The target was a VapC family toxin from a type II toxin-antitoxin system of Aurantimonas, possibly a single domain of the full protein. The site was a largely helical surface mixing hydrophobic and acidic side chains, bordered by strands and loops. All structures and binding effects described here were computed, not measured.

Target sequence: MNVVGIDTNVLLRALLNDDSVQSPAARRFLSKLTPTEQGFVGVPVILELFWVLRTRYQLPRNELSQTLFELLEAGSLIFEDFDTIVRCLSMFEEGNVDFSDAVIAERHHGQGCARTVTFDRNAARDLASMELLT

Starting nanobody: QVQLVETGGGLVQPGGSLRLSCAASGFTFSNYGMGWARQVPGKGLEWVSYITDRGRALYQDSVKGRFTISRDNAKSTVYLQMNSLKPEDTAVYYCATNLSNSRRRPSMDSWGQGTQVTVSS

Folding the sequences together gives this model.
Amino acid sequence: MNVVGIDTNVLLRALLNDDSVQSPAARRFLSKLTPTEQGFVGVPVILELFWVLRTRYQLPRNELSQTLFELLEAGSLIFEDFDTIVRCLSMFEEGNVDFSDAVIAERHHGQGCARTVTFDRNAARDLASMELLT
Amino acid sequence: QVQLVETGGGLVQPGGSLRLSCAASGFTFSNYGMGWARQVPGKGLEWVSYITDRGRALYQDSVKGRFTISRDNAKSTVYLQMNSLKPEDTAVYYCATNLSNSRRRPSMDSWGQGTQVTVSS
Repeated sequence: MNVVGIDTNVLLRALLNDDSVQSPAARRFLSKLTPTEQGFVGVPVILELFWVLRTRYQLPRNELSQTLFELLEAGSLIFEDFDTIVRCLSMFEEGNVDFSDAVIAERHHGQGCARTVTFDRNAARDLASMELLT
Repeated sequence: QVQLVETGGGLVQPGGSLRLSCAASGFTFSNYGMGWARQVPGKGLEWVSYITDRGRALYQDSVKGRFTISRDNAKSTVYLQMNSLKPEDTAVYYCATNLSNSRRRPSMDSWGQGTQVTVSS
């Protein structure tokens, strides 16, 4: 089994189909992935993808959630920390927390951190393991 | 002691249905997402479906629309309803979850023994 890492821009070009050269190349590459030659998508890439889609392309919550869930359902992709990412995205979809804040909190918890300190009032309110630093 | 026990596998004709169950014990079931994976003969292990602790379901493209994952927290059980079965669905199906608090890699770390599903004429 061979696994190839996939950078954020490859996913963006494929999802948005917004570049006449790079988008067909990205889509062709992703379409050739198989159960024996899979693509790996790390947490940094998922976070960057979320941020770019939200801030630069201004996707509303429902479209952003749908786009990322459809990516997570792709059979030829392997995602770092899949269960954490899915849980955090589900919380974001429900309107309860910011996706990036949830991922930070959950991954710190997975490393044994009793809590995560933050200056972000919304994160401290919305995530039980986050504590406002004053 | 953590246990995941799959049942419900068997031999079925193409187009048929089966319902898999996974009884869980030894952890607080309602706090964890649950998944199904399958090992297809001659191929590797592949994920099939996943359900969050809050009930959000995900499906691999090849089973979407045919399979339904569900959970019953009162019975600590996760289910996989498999409809419109095809020969390529033949595999050993495993129930799994991720109980570790010290994770740096994506993976389920607790697995059942598996149940055989065979779809054949």

Numbering runs sequentially along each chain rather than following an antibody scheme. At the start, the nanobody's CDR2 lay across the target's Phe69, Glu73, Phe82, Asp83 and Val86, while CDR3 reached the target's Asp83, Gly110 and Gln111. Each round mutated the baseline, meaning the best nanobody so far.

## Round 1: Leu58Phe

Leu58 in CDR2 packed against the target's Phe69, Glu73, Phe82 and Val86. Phenylalanine was predicted to diminish binding sharply, and the baseline stayed. No reliable pose emerged, perhaps because a rigid ring was too big for a space that leucine already filled.

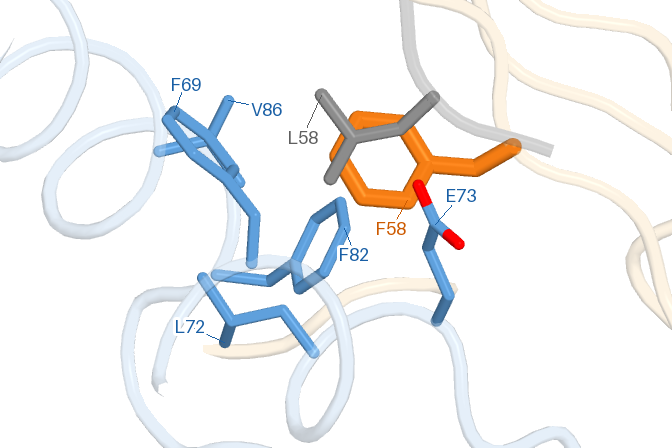
Leu58Phe beside target Phe69, Glu73, Phe82 and Val86, with the old side chain gray, the new one orange and target residues blue. The close-ups each come from a single predicted structure, whose polar contacts are dashed; the text counts only contacts that most of the models share.

## Round 2: Asn98Tyr

Asn98 in CDR3 hydrogen-bonded to the target's Asp83. With tyrosine the modelled interface improved, making this the new baseline. The ring packed against target Phe82 and Asp83, and the nanobody's Thr52 gained contact with target Arg87. Broader packing apparently outweighed the lost hydrogen bond.

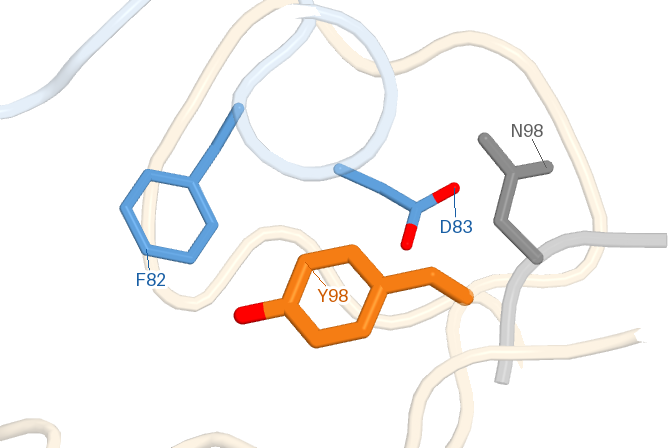
Asn98Tyr with target Phe82 and Asp83.

## Round 3: Tyr50Lys

Tyr50 in CDR2 rested on the target's Phe82, Asp83 and Val86 and hydrogen-bonded to Asp83. The lysine variant scored far below the baseline and was dropped. It could not be placed confidently; a positive charge near Asp83 probably could not replace a ring covering hydrophobic surface.

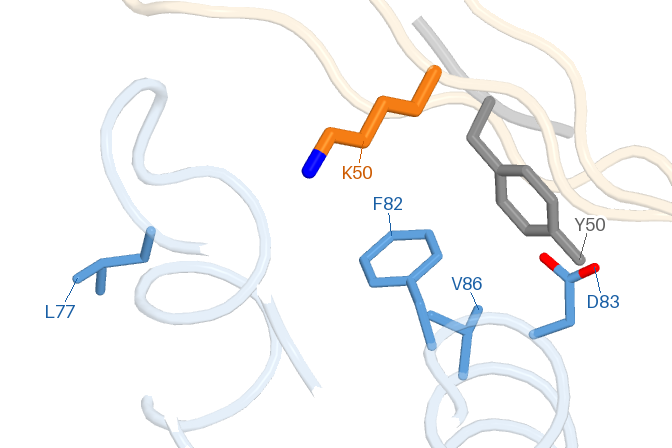
Tyr50Lys with target Phe82, Asp83 and Val86.

## Round 4: Arg104Asn

Arg104 in CDR3 lay against the target's Ile78. Predicted binding was essentially unchanged with asparagine, so the baseline was retained. Asn104 only grazed target Glu80, suggesting that the arginine's packing had contributed little.

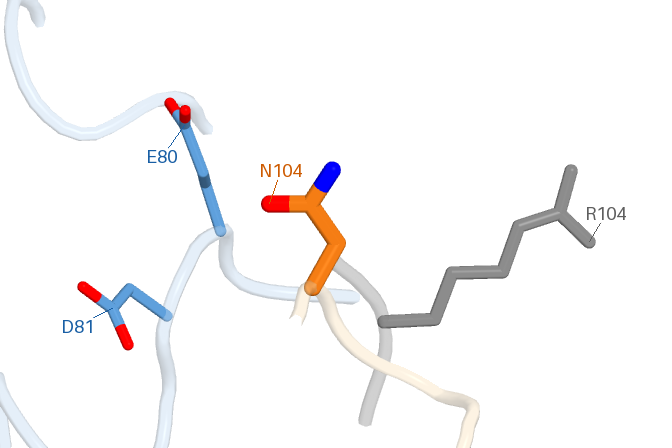
Arg104Asn near target Glu80 and Asp81, with the old binder laid onto the new pose.

## Round 5: Ser100Phe

Ser100 in CDR3 had no persistent contact with the target. The mutant was predicted to bind more weakly and was set aside. Phenylalanine found no steady partner either, so the contacts did not explain the loss.

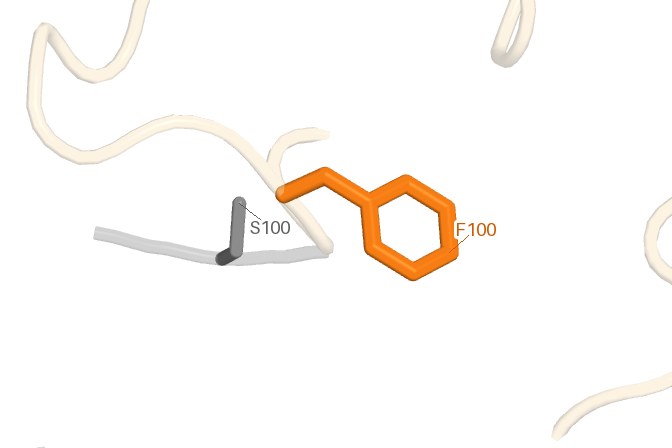
Ser100Phe, with no target residue close enough to be drawn.

## Round 6: Tyr59His + Arg103Ser + Arg104Asn

Tyr59 in CDR2 made a backbone hydrogen bond to the target's Glu73. In CDR3, Arg103 brushed target Glu80 and Asp81, and Arg104 packed against Ile78. Together the mutations were predicted to boost binding, and all three entered the baseline.

His59 kept the backbone bond, Ser103 lightly touched the target's Phe40 and the stretch from Ile78 to Asp81, and Asn104 packed against Phe82. Shorter side chains may have let CDR3 settle closer, but this round could not apportion the credit.

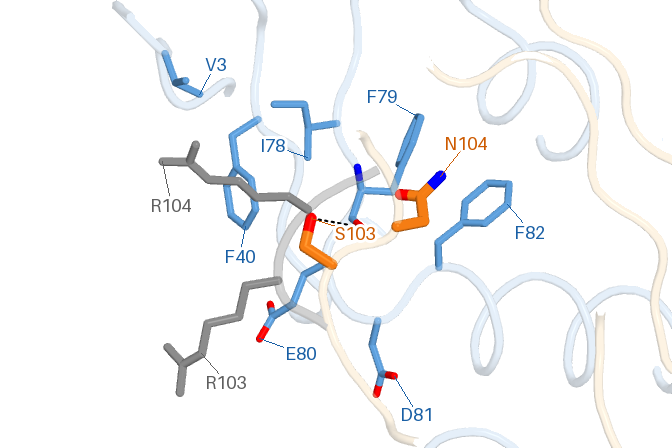
Arg103Ser and Arg104Asn with target Phe40 and Ile78 through Phe82.

## Round 7: His59Tyr

This reversion changed only His59, whose backbone bonded to the target's Glu73. The modelled interface deteriorated, so histidine stayed. Tyrosine preserved that bond, but framework contacts disappeared: Trp47 with target Phe82, Gln60 with Gly75, and Asp61 with the Glu73 backbone. Histidine therefore seemed to help indirectly, by letting the neighboring framework sit against the target.

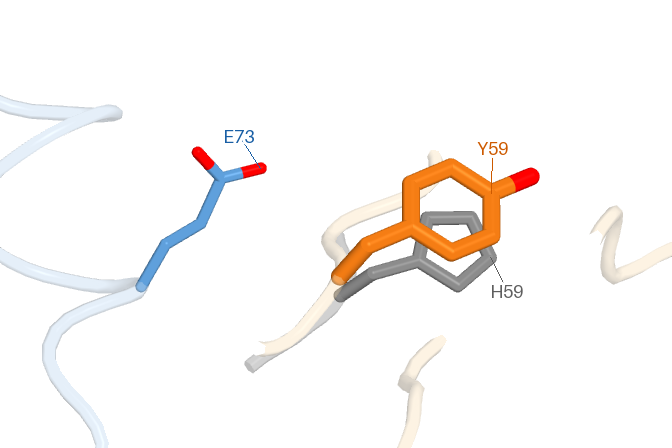
His59Tyr with target Glu73.

## Round 8: Arg105Ile

Arg105 in CDR3 hydrogen-bonded to the backbone of the target's Ala74 and Leu77. The isoleucine variant was predicted to bind more tightly and became the baseline.

Ile105 merely skimmed target Gln38, and the nanobody's Tyr98 lost contact with Phe82, but its Ser102 gained a backbone-to-backbone hydrogen bond with target Asp81. Releasing the arginine's hold may have let the loop lie more favorably.

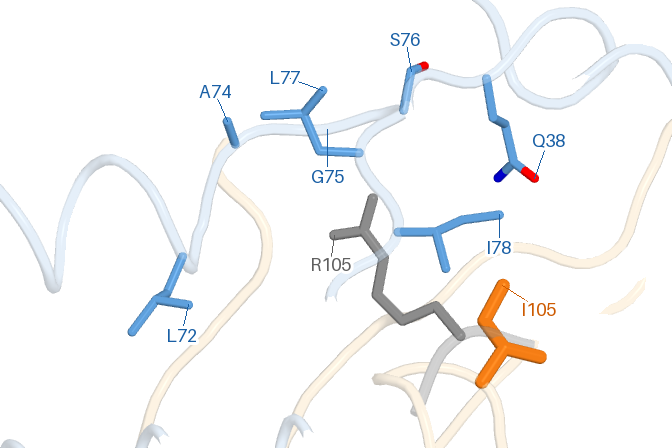
Arg105Ile with target Gln38, Ala74 and Leu77.

## Round 9: Tyr98Arg

Tyr98 now packed against the target's Asp83. Arginine scored below the baseline and was not kept. It formed salt bridges with target Asp81 and Asp83 and a hydrogen bond to Thr84, but the pose shifted. The nanobody lost the hydrogen bonds from Tyr50 to Asp83 and Ser102 to Asp81, along with Thr52's packing on Arg87. The new charge pairs apparently cost more than they supplied.

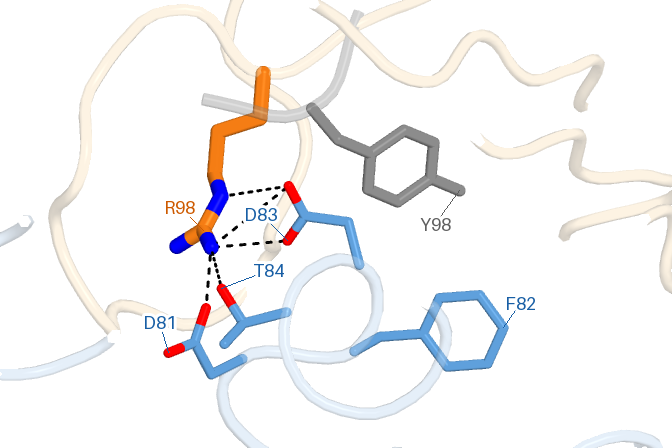
Tyr98Arg with target Asp81, Asp83 and Thr84.

## Round 10: Asn101Leu

Asn101 in CDR3 made a backbone hydrogen bond to the target's Asp81. Leucine was predicted to diminish binding greatly, leaving the baseline in place. Only a faint contact with Asp81 remained, and the nanobody's Asn104 came away from target Ile78. Asparagine may have supported a loop shape that leucine could not.

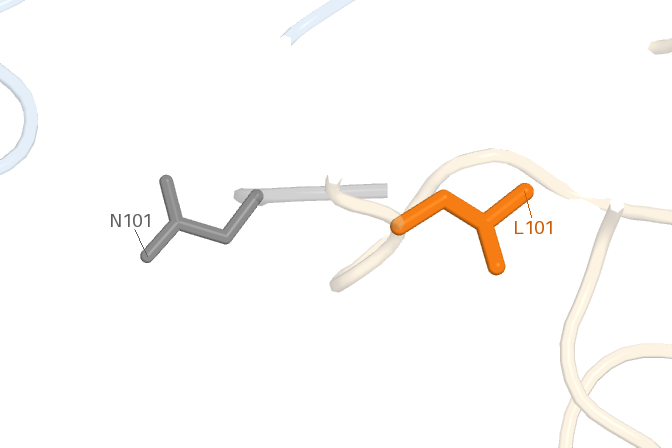
Asn101Leu, with the old binder laid onto the new pose and no target residue close enough to be drawn.

## Round 11: Gly33Ile

Gly33 in CDR1 just reached the target's Asp83. With isoleucine the modelled interface deteriorated badly, and the mutation was discarded. Ile33 packed against target Asp83 and Arg87, and the nanobody's Arg54 met Glu94. However, Trp47, Tyr50 and Thr52 lost their packing on target Phe82, Asp83 and Arg87, respectively. The branched side chain probably acted as a wedge.

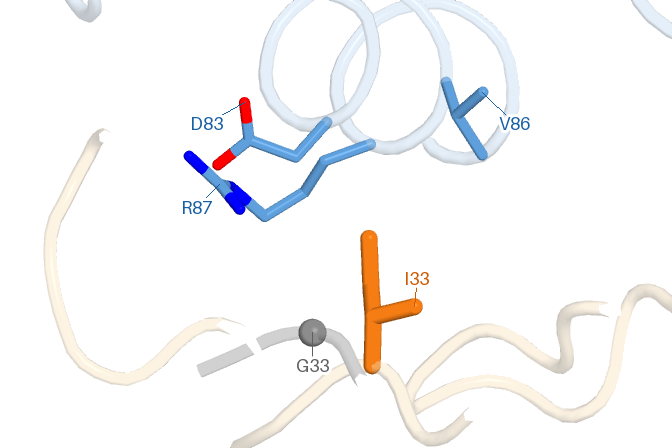
Gly33Ile with target Asp83, Val86 and Arg87.

## Round 12: Arg56Gln

Arg56 in CDR2 packed against the target's Phe69 and Ser90 and formed a salt bridge with Glu93. Glutamine scored well below the baseline, so arginine remained. The packing survived, but the salt bridge vanished, as did the hydrogen bond from the nanobody's Asp61 to target Gly75. New contacts from Thr52 to target Val86 and Tyr98 to Phe82 did not compensate, suggesting that the charge mattered.

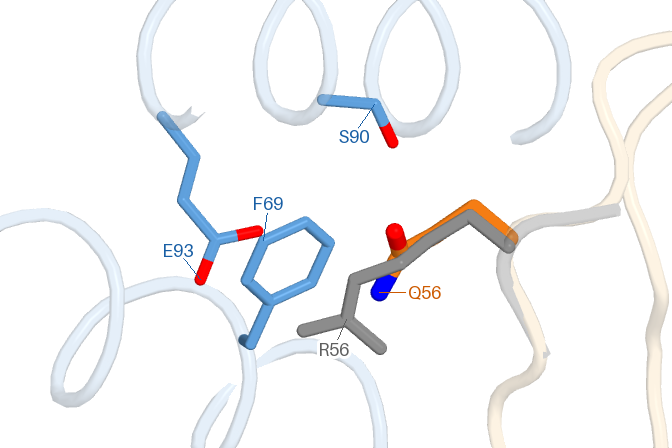
Arg56Gln with target Phe69, Ser90 and Glu93.

## Round 13: Tyr50Trp + Arg56Ser + Tyr98Thr

Tyr50 covered the target's Phe82, Asp83 and Val86, Arg56 paired with Glu93, and Tyr98 leaned on Asp83. The combination was predicted to bind much more weakly and was rejected. No dependable pose was found. Losing the salt bridge was a plausible contributor, given round 12, but no single mutation could be blamed.

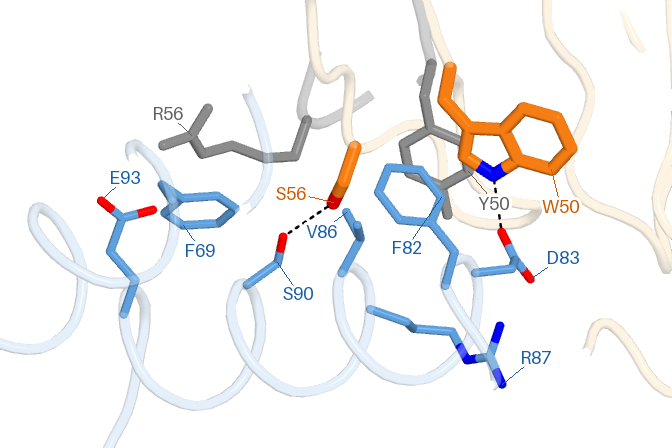
Tyr50Trp and Arg56Ser with target Phe69, Phe82, Asp83, Val86 and Glu93.

## Round 14: Tyr50Phe + Ser100Ile + Ser103Leu

Besides packing, Tyr50 hydrogen-bonded to the target's Asp83. Ser100 grazed target Gly110, and Ser103 brushed Ile78, Phe79, Asp81 and Phe82. This variant fell far below the baseline in the predictions and went no further. Its placement was uncertain. Removing the tyrosine hydroxyl or adding greasy bulk to CDR3 could each have hurt.

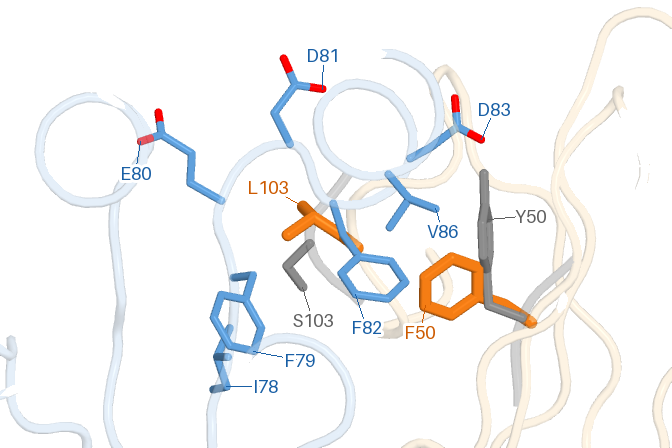
Tyr50Phe and Ser103Leu near target Ile78 through Asp83 and Val86, with the variant laid onto the earlier design's pose.

## Round 15: Ser103Asn

Ser103 made only light contacts around the target's Ile78 to Phe82. Asparagine scored about level with the baseline, which kept its serine. Asn103 packed against target Ile78 and Phe79 and hydrogen-bonded to the Asp81 backbone, while the nanobody's Ser102 lost its own bond there. It looked like an even trade.

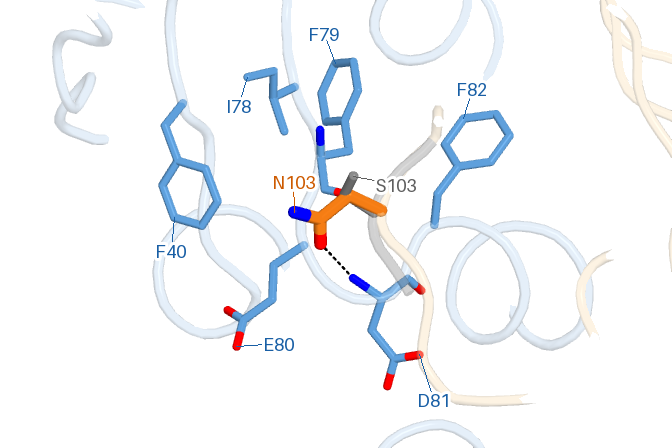
Ser103Asn with target Ile78, Phe79 and Asp81.

## Round 16: Ser102Trp

The backbone of Ser102 in CDR3 hydrogen-bonded to the backbone of the target's Asp81 and Phe82. Tryptophan was predicted to diminish binding and was not adopted. The Asp81 bond persisted, but the Phe82 bond was lost, possibly because the bulky ring kept the loop from lying close.

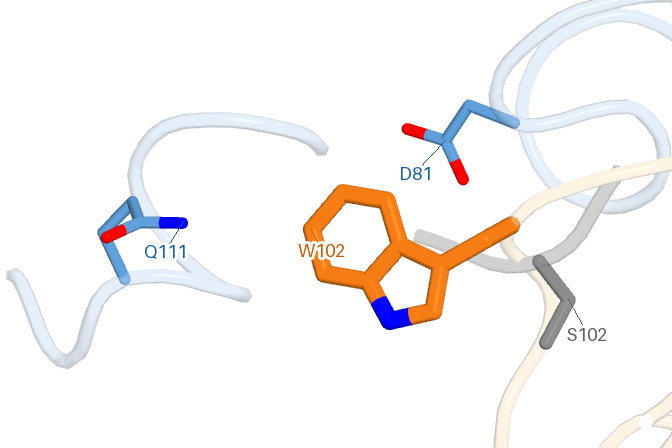
Ser102Trp with target Asp81 and Gln111.

## Round 17: Tyr98Leu

Tyr98 still rested against the target's Asp83. With leucine the modelled interface deteriorated markedly, and the baseline stood. Leu98 also packed on Asp83, so the contacts offered no clear explanation. A flat, partly polar ring may suit this acidic spot better than a branched hydrocarbon.

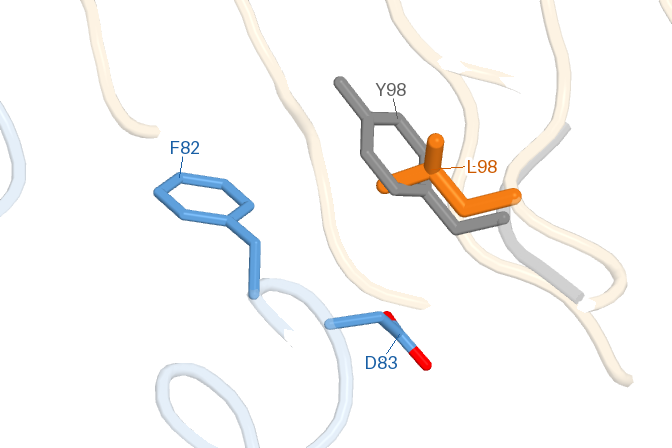
Tyr98Leu with target Phe82 and Asp83.

## The final design and the target's preferences

The best design came from round 8 and carried Tyr59His + Asn98Tyr + Arg103Ser + Arg104Asn + Arg105Ile. It was predicted to bind far more tightly than the starting nanobody, with a confidently modelled interface.

Final nanobody: QVQLVETGGGLVQPGGSLRLSCAASGFTFSNYGMGWARQVPGKGLEWVSYITDRGRALHQDSVKGRFTISRDNAKSTVYLQMNSLKPEDTAVYYCATYLSNSSNIPSMDSWGQGTQVTVSS

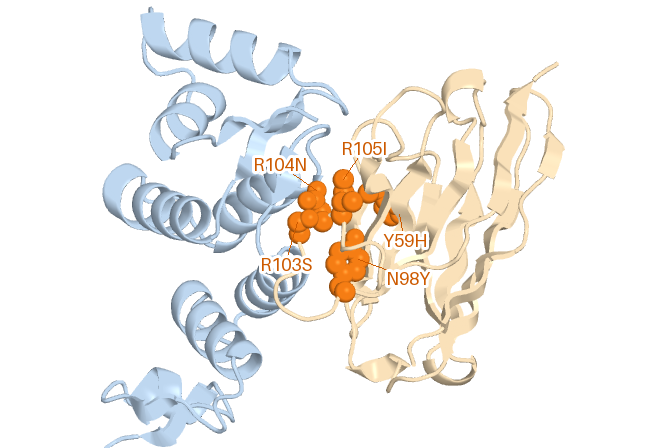
The final complex, with the target pale blue, the binder pale orange and side chains that differ from the start as orange spheres.

The predictions favored a closely fitted CDR2: leucine at 58 against the target's Phe69 and Val86, tyrosine at 50 to cover Phe82 and bond to Asp83, and arginine at 56 to pair with Glu93. Histidine at 59 was preferred to tyrosine, apparently helping framework Trp47, Gln60 and Asp61 meet the target. Framework Lys64 added a salt bridge to target Glu73.

In CDR3, they favored tyrosine at 98 against target Asp83, and small polar residues from 101 to 104. Asn101, Ser102 and Asn104 hydrogen-bonded along the target's Leu77 to Phe82 stretch, largely through backbone atoms. Position 103 accepted serine or asparagine, and isoleucine was preferred to arginine at 105.

The predictions argued against extra bulk at nanobody positions 33, 58, 100 and 102, leucine at 98 or 101, and removing the charge at 56. Despite the acidic surface, they also disfavored lysine at 50 and arginine at 98, where tyrosine appeared to fit better than a positive charge.